# Recognition of a restriction-modification specificity domain by a minibinder

An arginine projected from a helix beside an exposed β-strand, offering a partner both a charged tip and a long aliphatic stem. It belonged to the target, a type I restriction modification DNA specificity domain-containing protein from Alcanivorax. All structures and binding outcomes described here were computed, not measured.

Target sequence: MRRAFLSEQGFVSEEVFSERIQRLKREPGDILYSREGTVGIACQIPPDTELCLGQRMVVIRAGSEVNPKFLTIVLNSEKIMSTVRKMTIGSTVPRVNMKDIRSYPIPVPFLEEQTEIVRRVEELFAYACTIEQKAAAALERVNNLTQSILAKAFRGELTADWRAANPELISGDNSAEALLAKIQAEREALKKQSKKQAAARKKA

Starting 79-residue minibinder: MEFKKIKLSEAPKEVLEKLDKEIEELGIDKETIYIITYQSDDGSYLFDLFDADDDDEDEFLYAFDLDKNGNLLGALLEQ

The predicted pose of the binder on its target:
């Protein structure tokens, strides 16, 4: 199932979704296709899953000579998307009519080839998903390392060697506690001055 | 593929029975639609179902493509 389709359309409540699709009995393998607004997005309805995709929807029901997964892939392909863009150039609210949808140049090889195409496409998406997961994990490791470095800095561990070589720079009034106290005192003084100015303006 | 417009009554009885079953499953009143029927070169039948009050020939509500035995070859169904 294509997650980007659901996230881009905005989710409707389950009650609104059920109401919109109650007029048509759905069958396994049915394809929901948007024909107005965000035109040209197709998703297959798996068993026990219902989706609401946009303002105007059409159900495309494949016969026995067409694999619904194959048809969904083709409908979302650049070849068909470019056809849709040509039909909707210049429209403020893009739409295609039912005759336009029927006219799409859908290649229909023998069913065995359709099945092999689906298998290869699903294999490529699974590989792409693995790459995305590895990239996300690497980013999380970089974020965790960054937080570890900051924690060491706040504890003074990152610069322990430098502090051991330069004890005069970090003792007494230069200690982290002393510097923090000075910063907090300055913030409190600034807050008091701001309140004083605001109170004076109200009395004026 | 070429389509020739034919009369609804010219379709085989088996095909018409399947079409009636599909229409019944949609839950629509037959008196609220009109049907344009085509026969293709390969002997299949295409039925475009229109709102009886709408004259836009490019906006059928439903289309059913059936082979000569009434097996469904595909459909387009307005939501």
């Amino acid at each position: 199932m294509r997650r980007a389709f659901l996230s881009e359309q905005g989710f409707v409540s389950e009650e609104v979704f059920s109401e919109r699709i109650q007029r048509l009995k759905r069958e396994p393998g049915d394809i929901l296709y948007s024909r107005e607004g965000t035109v040209g997005i197709a998703c297959q309805i798996p068993p026990d899953t219902e989706l609401c995709l946009g303002q105007r929807m059409v159900v495309i029901r494949a016969g026995s000579e067409v694999n619904p997964k194959f048809l969904t892939i083709v409908l979302n392909s650049e070849k068909i998307m470019s056809t849709v863009r040509k039909m909707t150039i210049g429209s403020t609210v893009p739409r295609v009519n039912m005759k336009d949808i029927r006219s799409y140049p859908i290649p229909v090889p023998f069913l065995e080839e359709q099945t092999e195409i689906v298998r290869r496409v699903e294999e490529l998406f699974a590989y792409a998903c693995t790459i995305e997961q590895k990239a996300a994990a690497a980013l999380e490791r970089v974020n965790n390392l960054t937080q570890s470095i900051l924690a060491k800095a706040f504890r003074g561990e990152l610069t322990a060697d430098w502090r051991a070589a330069n004890p005069e720079l970090i003792s007494g009034d230069n200690s982290a506690e002393a510097l923090l106290a000075k910063i907090q005192a300055e913030r409190e003084a600034l807050k008091k001055q701001s309140k004083k100015q605001a109170a004076a303006r109200k009395k004026a | 593929m070429e389509f020739k417009k034919i009369k609804l009554s010219e379709a085989p009885k088996e095909v018409l029975e399947k079409l009636d079953k599909e229409i019944e499953e949609l839950g629509i009143d037959k008196e609220t639609i009109y049907i344009i029927t085509y026969q293709s070169d390969d002997g299949s039948y295409l039925f475009d179902l229109f709102d009886a009050d709408d004259d836009d020939e490019d906006e059928f509500l439903y289309a059913f493509d059936l082979d000569k035995n009434g097996n469904l070859l595909g459909a387009l169904l307005e939501q």

In the starting model, that arginine, Arg102, formed a salt bridge with binder Asp48 and lay against binder Leu46, Phe60 and Leu76. The binder's last strand paired with the target backbone from Met57 to Gly63, while its loop residues 58 to 60 met target Asn97, Met98 and Lys99. Each trial made substitutions in the best binder so far, termed the parent sequence.

## Leu26 to Asp and Glu78 to Ala

This variant was predicted to bind more avidly than the starting design. In the binder's first helix, Leu26 had made no steady contact, whereas Asp26 formed a salt bridge with target Arg61, despite lying near target Glu27. Binder Glu22 also engaged Arg61. On the last strand, Ala78 gave up the glutamate's salt bridges to target Arg35 and Arg56 and rested against target Met98. Either substitution could have supplied the gain, and both entered the parent sequence.

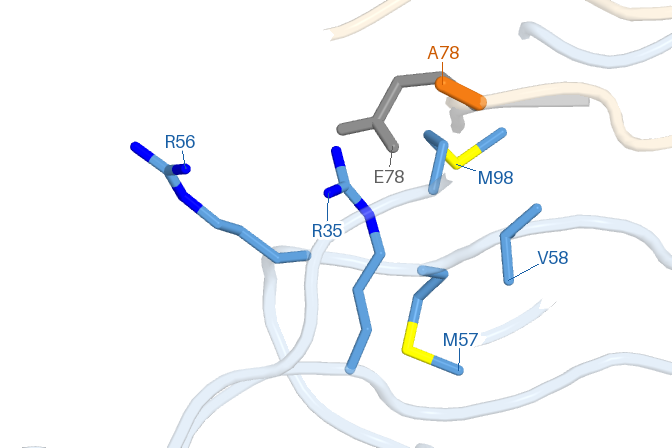
Glu78 to Ala near target Arg35, Arg56 and Met98, with the old side chain gray, the new one orange and target residues blue. Dashes in these pictures mark polar contacts in a single prediction; the text counts only contacts that most of the models share.

## Leu72 to Ile and Ala78 to Ser

Predicted binding was impaired, and the binder adopted another pose. Loop residue 72 left target Arg61 for Glu8, while Ser78 exchanged the nonpolar contact with target Met98 for a backbone hydrogen bond to Arg102. These new partners probably reflected the movement of the whole binder.

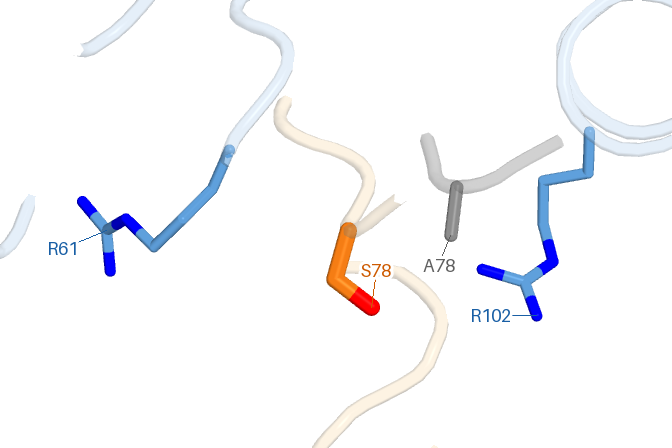
Ala78 to Ser with target Arg61 and Arg102, the parent superposed on the variant's pose.

## Asp26 to Leu and Glu59 to Val

The modelled interface was much less stable, and no reliable pose emerged. In the parent, Asp26 had paired with target Arg61, and loop residue Glu59 had paired with target Arg35 while lying against Asn97. Replacing both carboxylates with hydrocarbon presumably cost electrostatic attraction to this basic surface.

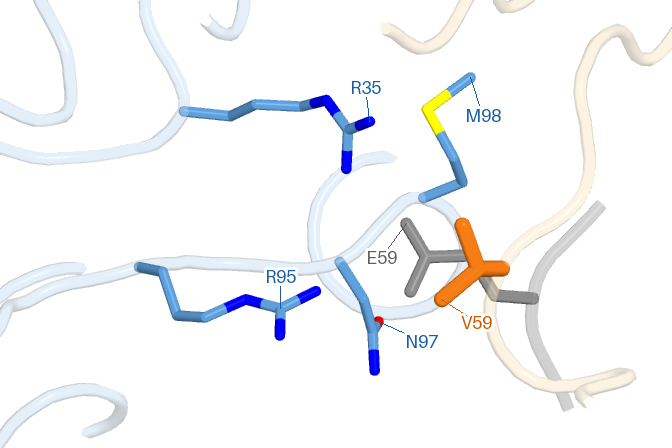
Glu59 to Val near target Arg35, Arg95 and Asn97, the variant superposed on the parent's pose.

## Glu25 to Ile, Glu57 to Tyr and Leu61 to Phe

In the model, this variant behaved as a severely compromised binder. Ile25 removed a negative charge near target Glu27 but found no steady partner, and Tyr57 lost a marginal contact with target Lys99. Strand residue 61, which had grazed target Met98, now lay against Arg23. New contacts elsewhere, including a salt bridge from binder Asp65 to target Arg102, apparently failed to offset the loss of Asp26's pairing with target Arg61 and Gln79's packing against target Leu24.

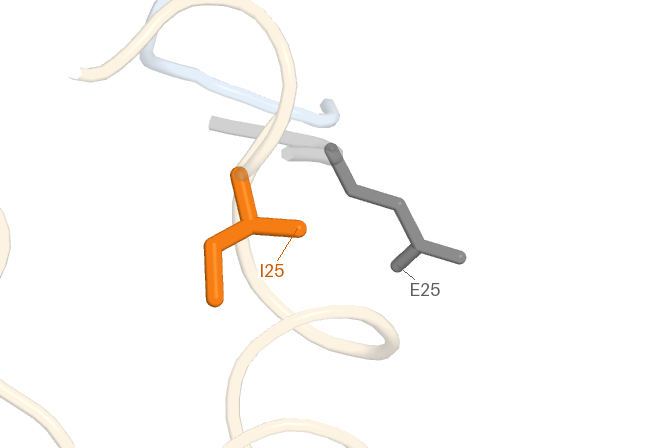
Glu25 to Ile, the parent superposed on the variant's pose, with no target residue near enough to draw.

## Glu25 to Trp, Glu59 to Thr and Phe60 to Trp

This variant was expected to bind far less avidly than the parent sequence, and it could not be placed with confidence. Threonine lacked the charge with which Glu59 had held target Arg35. Phe60 had nestled against target Met98, Lys99 and Arg102, where a larger ring may not have fitted. The contribution of Trp25, replacing an acid near target Glu27, could not be separated.

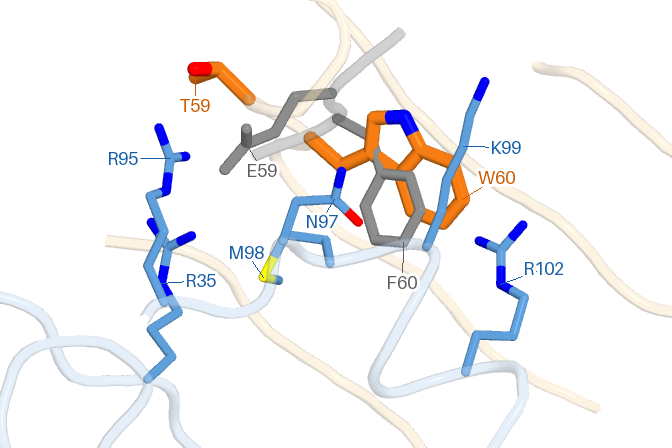
Phe60 to Trp and Glu59 to Thr near target Arg35, Met98, Lys99 and Arg102, the variant superposed on the parent's pose.

## Ala75 to Gly

Predicted binding was preserved. Residue 75 kept its main-chain hydrogen bond to target Arg61, an interaction that requires no side chain, so the methyl group appeared dispensable. Binder Leu76 and Leu77 gained contacts with target Val58 and Arg61, respectively, without a clear benefit. The parent retained alanine.

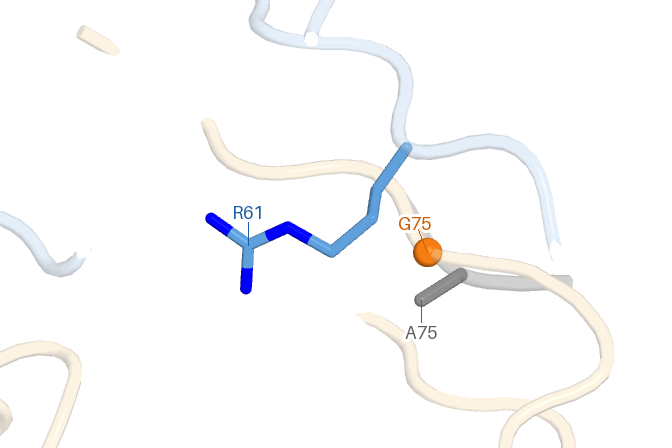
Ala75 to Gly beside target Arg61.

## Glu59 to Arg and Leu72 to Ile

The computed interface was considerably less stable, and the pose changed. Arg59 lost the salt bridge to target Arg35 and ended up near the like charge of target Arg102. Ile72 again left target Arg61 for Glu8. Charge reversal against a basic patch was a plausible cause, although Ile72 had already accompanied a loss.

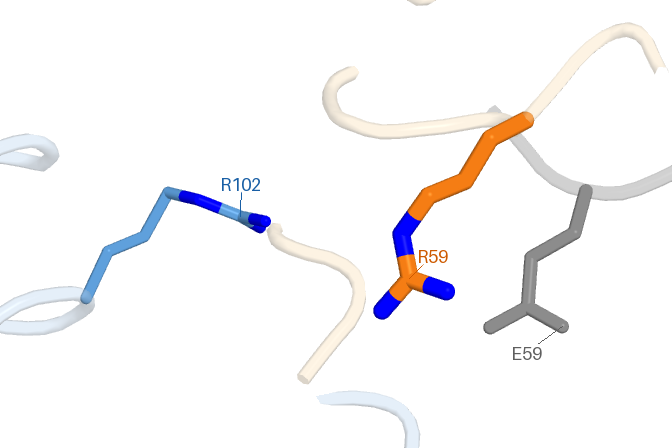
Glu59 to Arg with target Arg102, the parent superposed on the variant's pose.

## Ala63 to Ser

The variant behaved as an improved binder in the prediction. On the binder's fourth strand, Ala63 had only brushed target Arg102, whereas serine formed a hydrogen bond to it. A hydroxyl adds a polar partner with little extra bulk, which probably suited an arginine already surrounded by binder side chains. This lone substitution was carried forward.

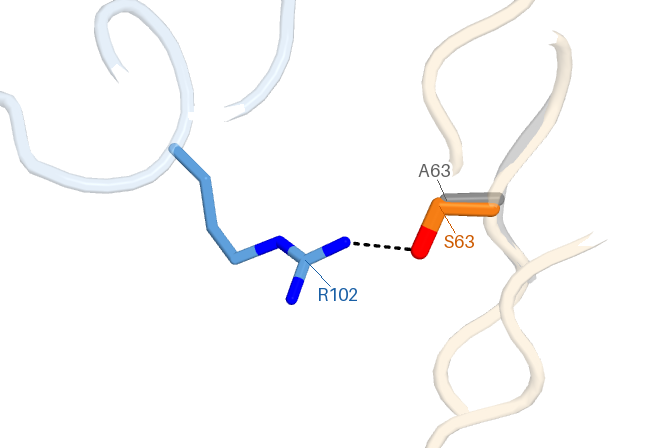
Ala63 to Ser beside target Arg102.

## Ser63 to Gly and Leu72 to Asn

This variant was predicted to bind less avidly than the parent sequence, and in a different pose. Gly63 surrendered the hydrogen bond to target Arg102. Leu72 had lain along target Arg61 and bonded to the backbone of Ser64, but asparagine only skimmed target Leu53 and Gln55. Either loss could have loosened the complex.

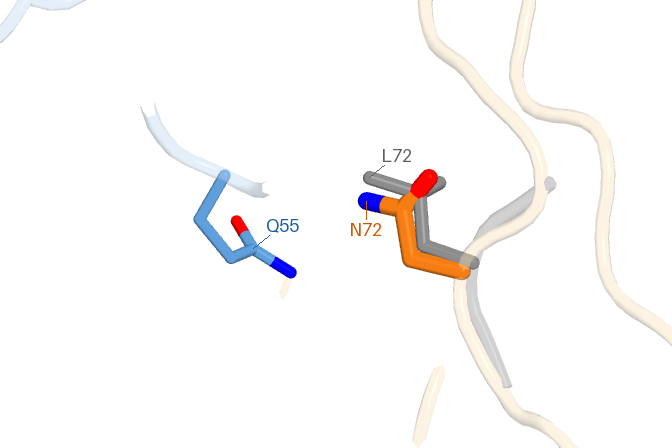
Leu72 to Asn with target Gln55, the parent superposed on the variant's pose.

## Phe60 to Tyr and Leu76 to Ile

Modelled binding was sharply impaired, and the binder shifted. Tyr60 left target Met98, Lys99 and Arg102, keeping only a glancing contact with Arg61. Residue 76 moved from target Ile60, Ile101 and Arg102 to Val59 and Arg61. That an added hydroxyl and a relocated branch together did so much suggested a close steric fit around target Arg102.

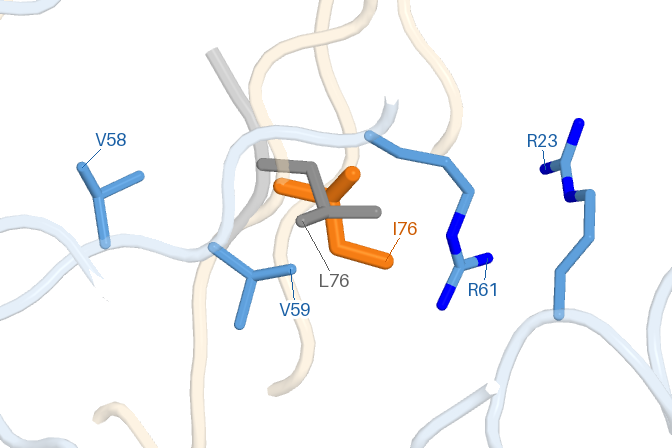
Leu76 to Ile with target Val58, Val59 and Arg61, the parent superposed on the variant's pose.

## Glu24 to Lys, Asp54 to Asn and Leu61 to Asp

The modelled interface was more stable than before. Helix residue 24 and loop residue 54 made no steady target contact in either form, and Asp61 grazed target Met98 just as leucine had. Nearby, binder Asp58 gained main-chain hydrogen bonds to target Met98 and Lys99 and packed against the lysine. The substituted residues' own contacts did not explain the gain, which may have come from better seating of that loop. All three joined the parent sequence.

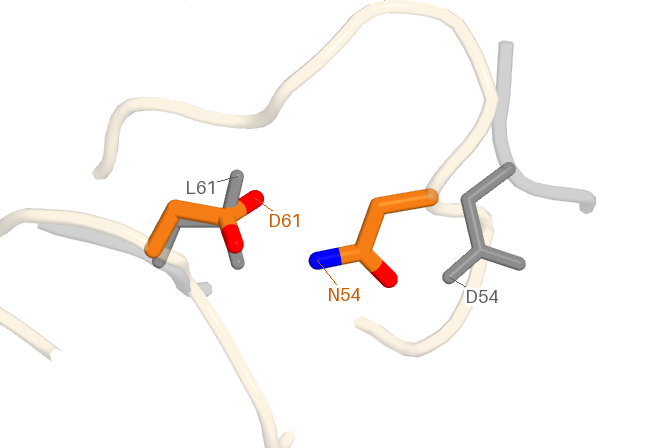
Leu61 to Asp and Asp54 to Asn, with no target residue near enough to draw.

## Gln79 to Leu

The variant behaved as a compromised binder in the model. The terminal glutamine had hydrogen-bonded to the backbone at target Lys25 and Met57 and lain along Met57, Val58 and Val59. In a new pose, leucine packed against target Ile60, Leu71 and Arg102 and bonded to the backbone at Arg61 and Gly63. The polar amide had probably helped to fix the register of the strand.

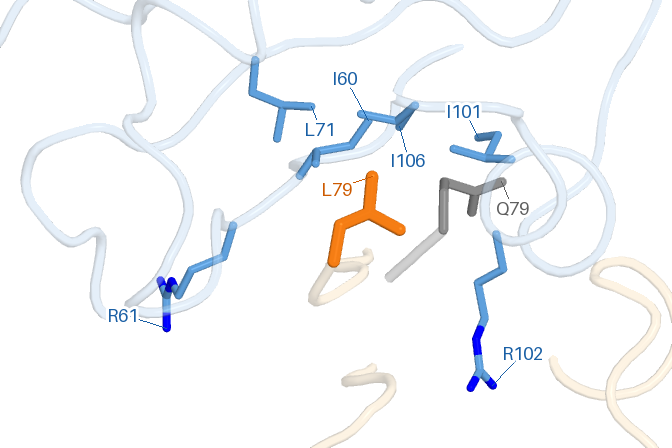
Gln79 to Leu with target Ile60, Leu71 and Arg102, the parent superposed on the variant's pose.

## Gly27 to Trp, Asp58 to Glu and Ala78 to Tyr

This variant was expected to bind less avidly than the parent sequence. Trp27, like glycine, scarcely reached target Lys25. Glu58 still lay against target Lys99 but lost the salt bridge and the main-chain bonds to Met98 and Lys99, suggesting that side-chain length mattered as well as charge. Tyr78 traded alanine's packing on target Met98 for loose contacts with that residue and its neighbors, including Arg35 and Arg56.

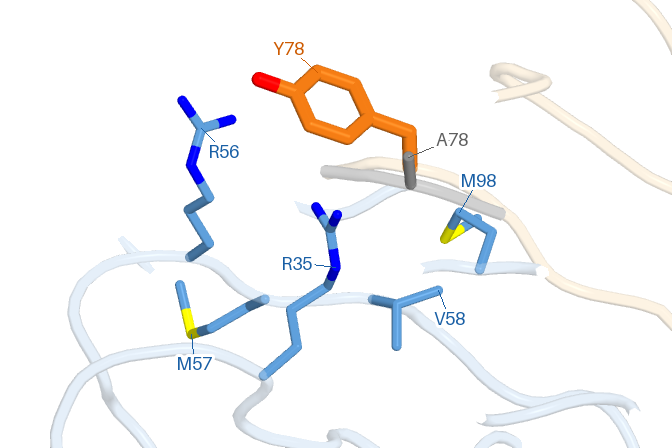
Ala78 to Tyr near target Arg35, Arg56, Val58 and Met98.

## Glu25 to Lys, Asp58 to Trp and Ser63 to Trp

Computed binding was impaired. Lys25 turned repulsion from target Glu27 into a salt bridge, but approached the like charge of target Arg61. Trp58 lost the aspartate's salt bridge and backbone bonds, only brushing target Lys99. Trp63 replaced the hydrogen bond to target Arg102 with packing, while binder Leu46 lost its contact there. The polar losses apparently outweighed the gains, which included binder Glu59 meeting target Met98.

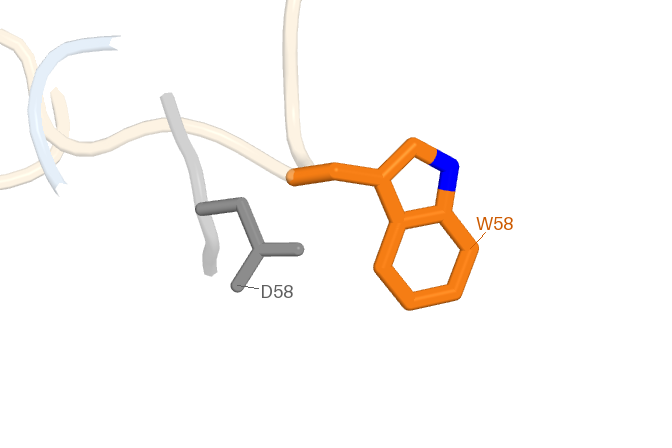
Asp58 to Trp, the parent superposed on the variant's pose, with no target residue near enough to draw.

## Phe60 to Ile and Ala75 to Asp

The predicted interface was far less stable, and the pose changed. Ile60 kept none of the ring's contacts with target Met98, Lys99 and Arg102. Asp75 bonded to the backbone of target Val59 instead of Arg61 and formed salt bridges with Arg35 and Arg56. Those ion pairs evidently did not compensate for a displaced strand and the missing aromatic packing.

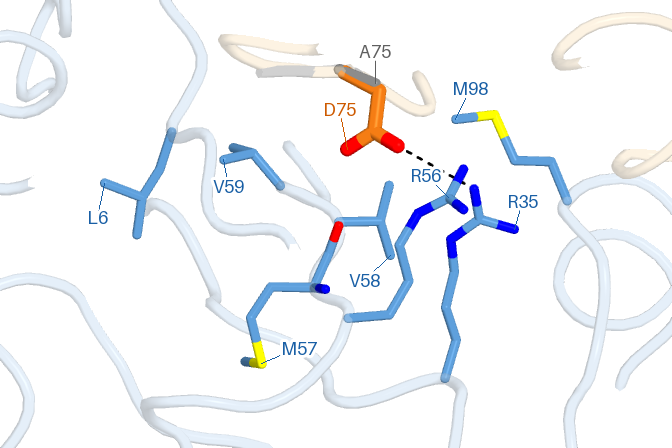
Ala75 to Asp with target Arg35, Arg56, Val59 and Met98, the parent superposed on the variant's pose.

## Asp61 to Phe

The variant was modelled as a badly compromised binder. Asp61 had hardly met target Met98, while phenylalanine packed against target Arg23. Binder Glu22 and Asp26 lost their salt bridges to target Arg61, and binder Leu76 left target Val58. Phe61 had reached Arg23 in the earlier triple variant too, with Asp26's salt bridge likewise broken. Here it acted alone, suggesting that the ring gained its contact at the expense of better ones.

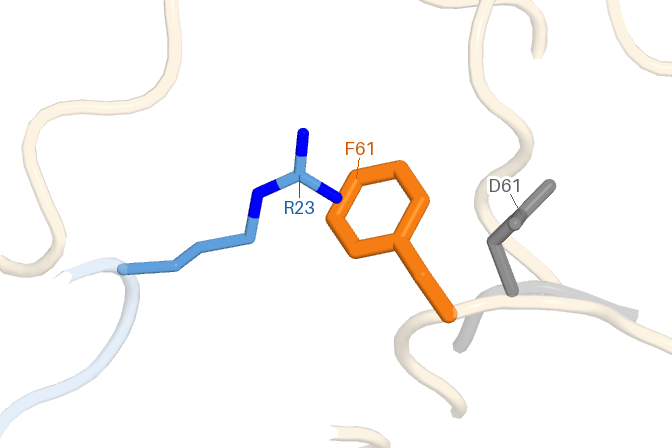
Asp61 to Phe with target Arg23.

## Glu25 to Asp and Ala78 to Glu

This variant was predicted to bind much less avidly than the parent sequence. In an altered pose, Asp25 left the vicinity of target Glu27 and grazed Asn97. The restored Glu78 did not recover its original salt bridges, moving from target Met98 to lie against Gly63 and make a backbone hydrogen bond to Arg102. The result was consistent with a preference for alanine at 78, without isolating it.

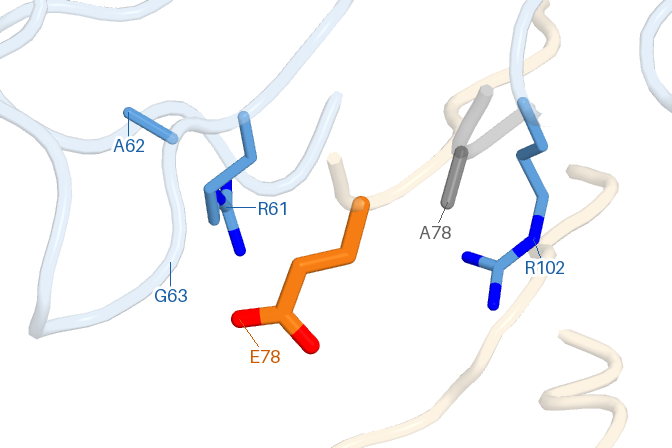
Ala78 to Glu with target Gly63 and Arg102, the parent superposed on the variant's pose.

## Leu73 to Pro

Predicted binding was severely impaired, leaving no dependable pose. Leu73 had formed a main-chain hydrogen bond with target Gly63 near the start of the binder's last strand. Proline lacks an amide hydrogen and restricts backbone geometry, so it probably disrupted the strand pairing.

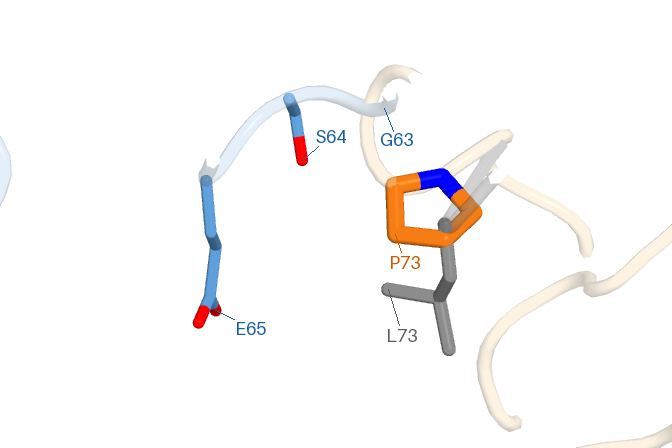
Leu73 to Pro near target Gly63, Ser64 and Glu65, the variant superposed on the parent's pose.

## The resulting design and the target's preferences

The best design carried Glu24 to Lys, Leu26 to Asp, Asp54 to Asn, Leu61 to Asp, Ala63 to Ser and Glu78 to Ala. Its interface was confidently modelled, and it was predicted to bind far better than the starting design.

Final sequence: MEFKKIKLSEAPKEVLEKLDKEIKEDGIDKETIYIITYQSDDGSYLFDLFDADNDDEDEFDYSFDLDKNGNLLGALLAQ

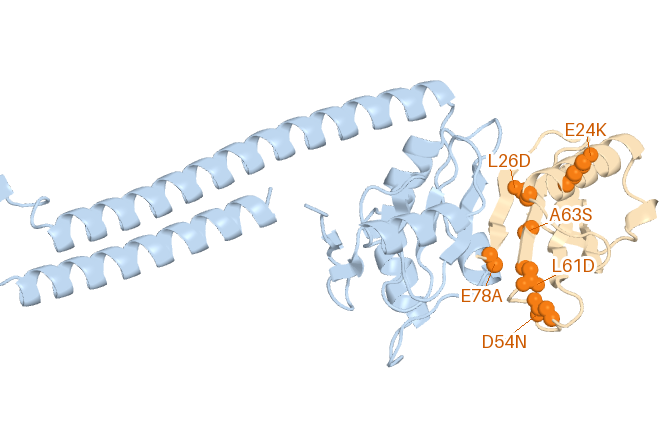
The final complex, with the target pale blue, the binder pale orange and side chains differing from the start shown as orange spheres.

The predictions favored a binder strand paired in register with target Met57 to Gly63, through the backbone of binder residues 73, 75, 77 and 79. Alanine or glycine served at 75, alanine suited 78 beside target Met98, and glutamine suited the terminus. Around target Arg102, they favored nonpolar packing from Leu46, Phe60 and Leu76, a carboxylate at 48 and a small hydroxyl at 63.

The target's other basic residues were best met by binder acids: Glu22 and Asp26 at Arg61, Asp58 at Lys99 and Glu59 at Arg35. Every variant that altered binder Asp58, Glu59, Phe60 or Leu72 fared worse, although always in combination with other substitutions. The clearest choices to avoid, each predicted to weaken binding on its own, were proline at 73, phenylalanine at 61 and leucine at 79.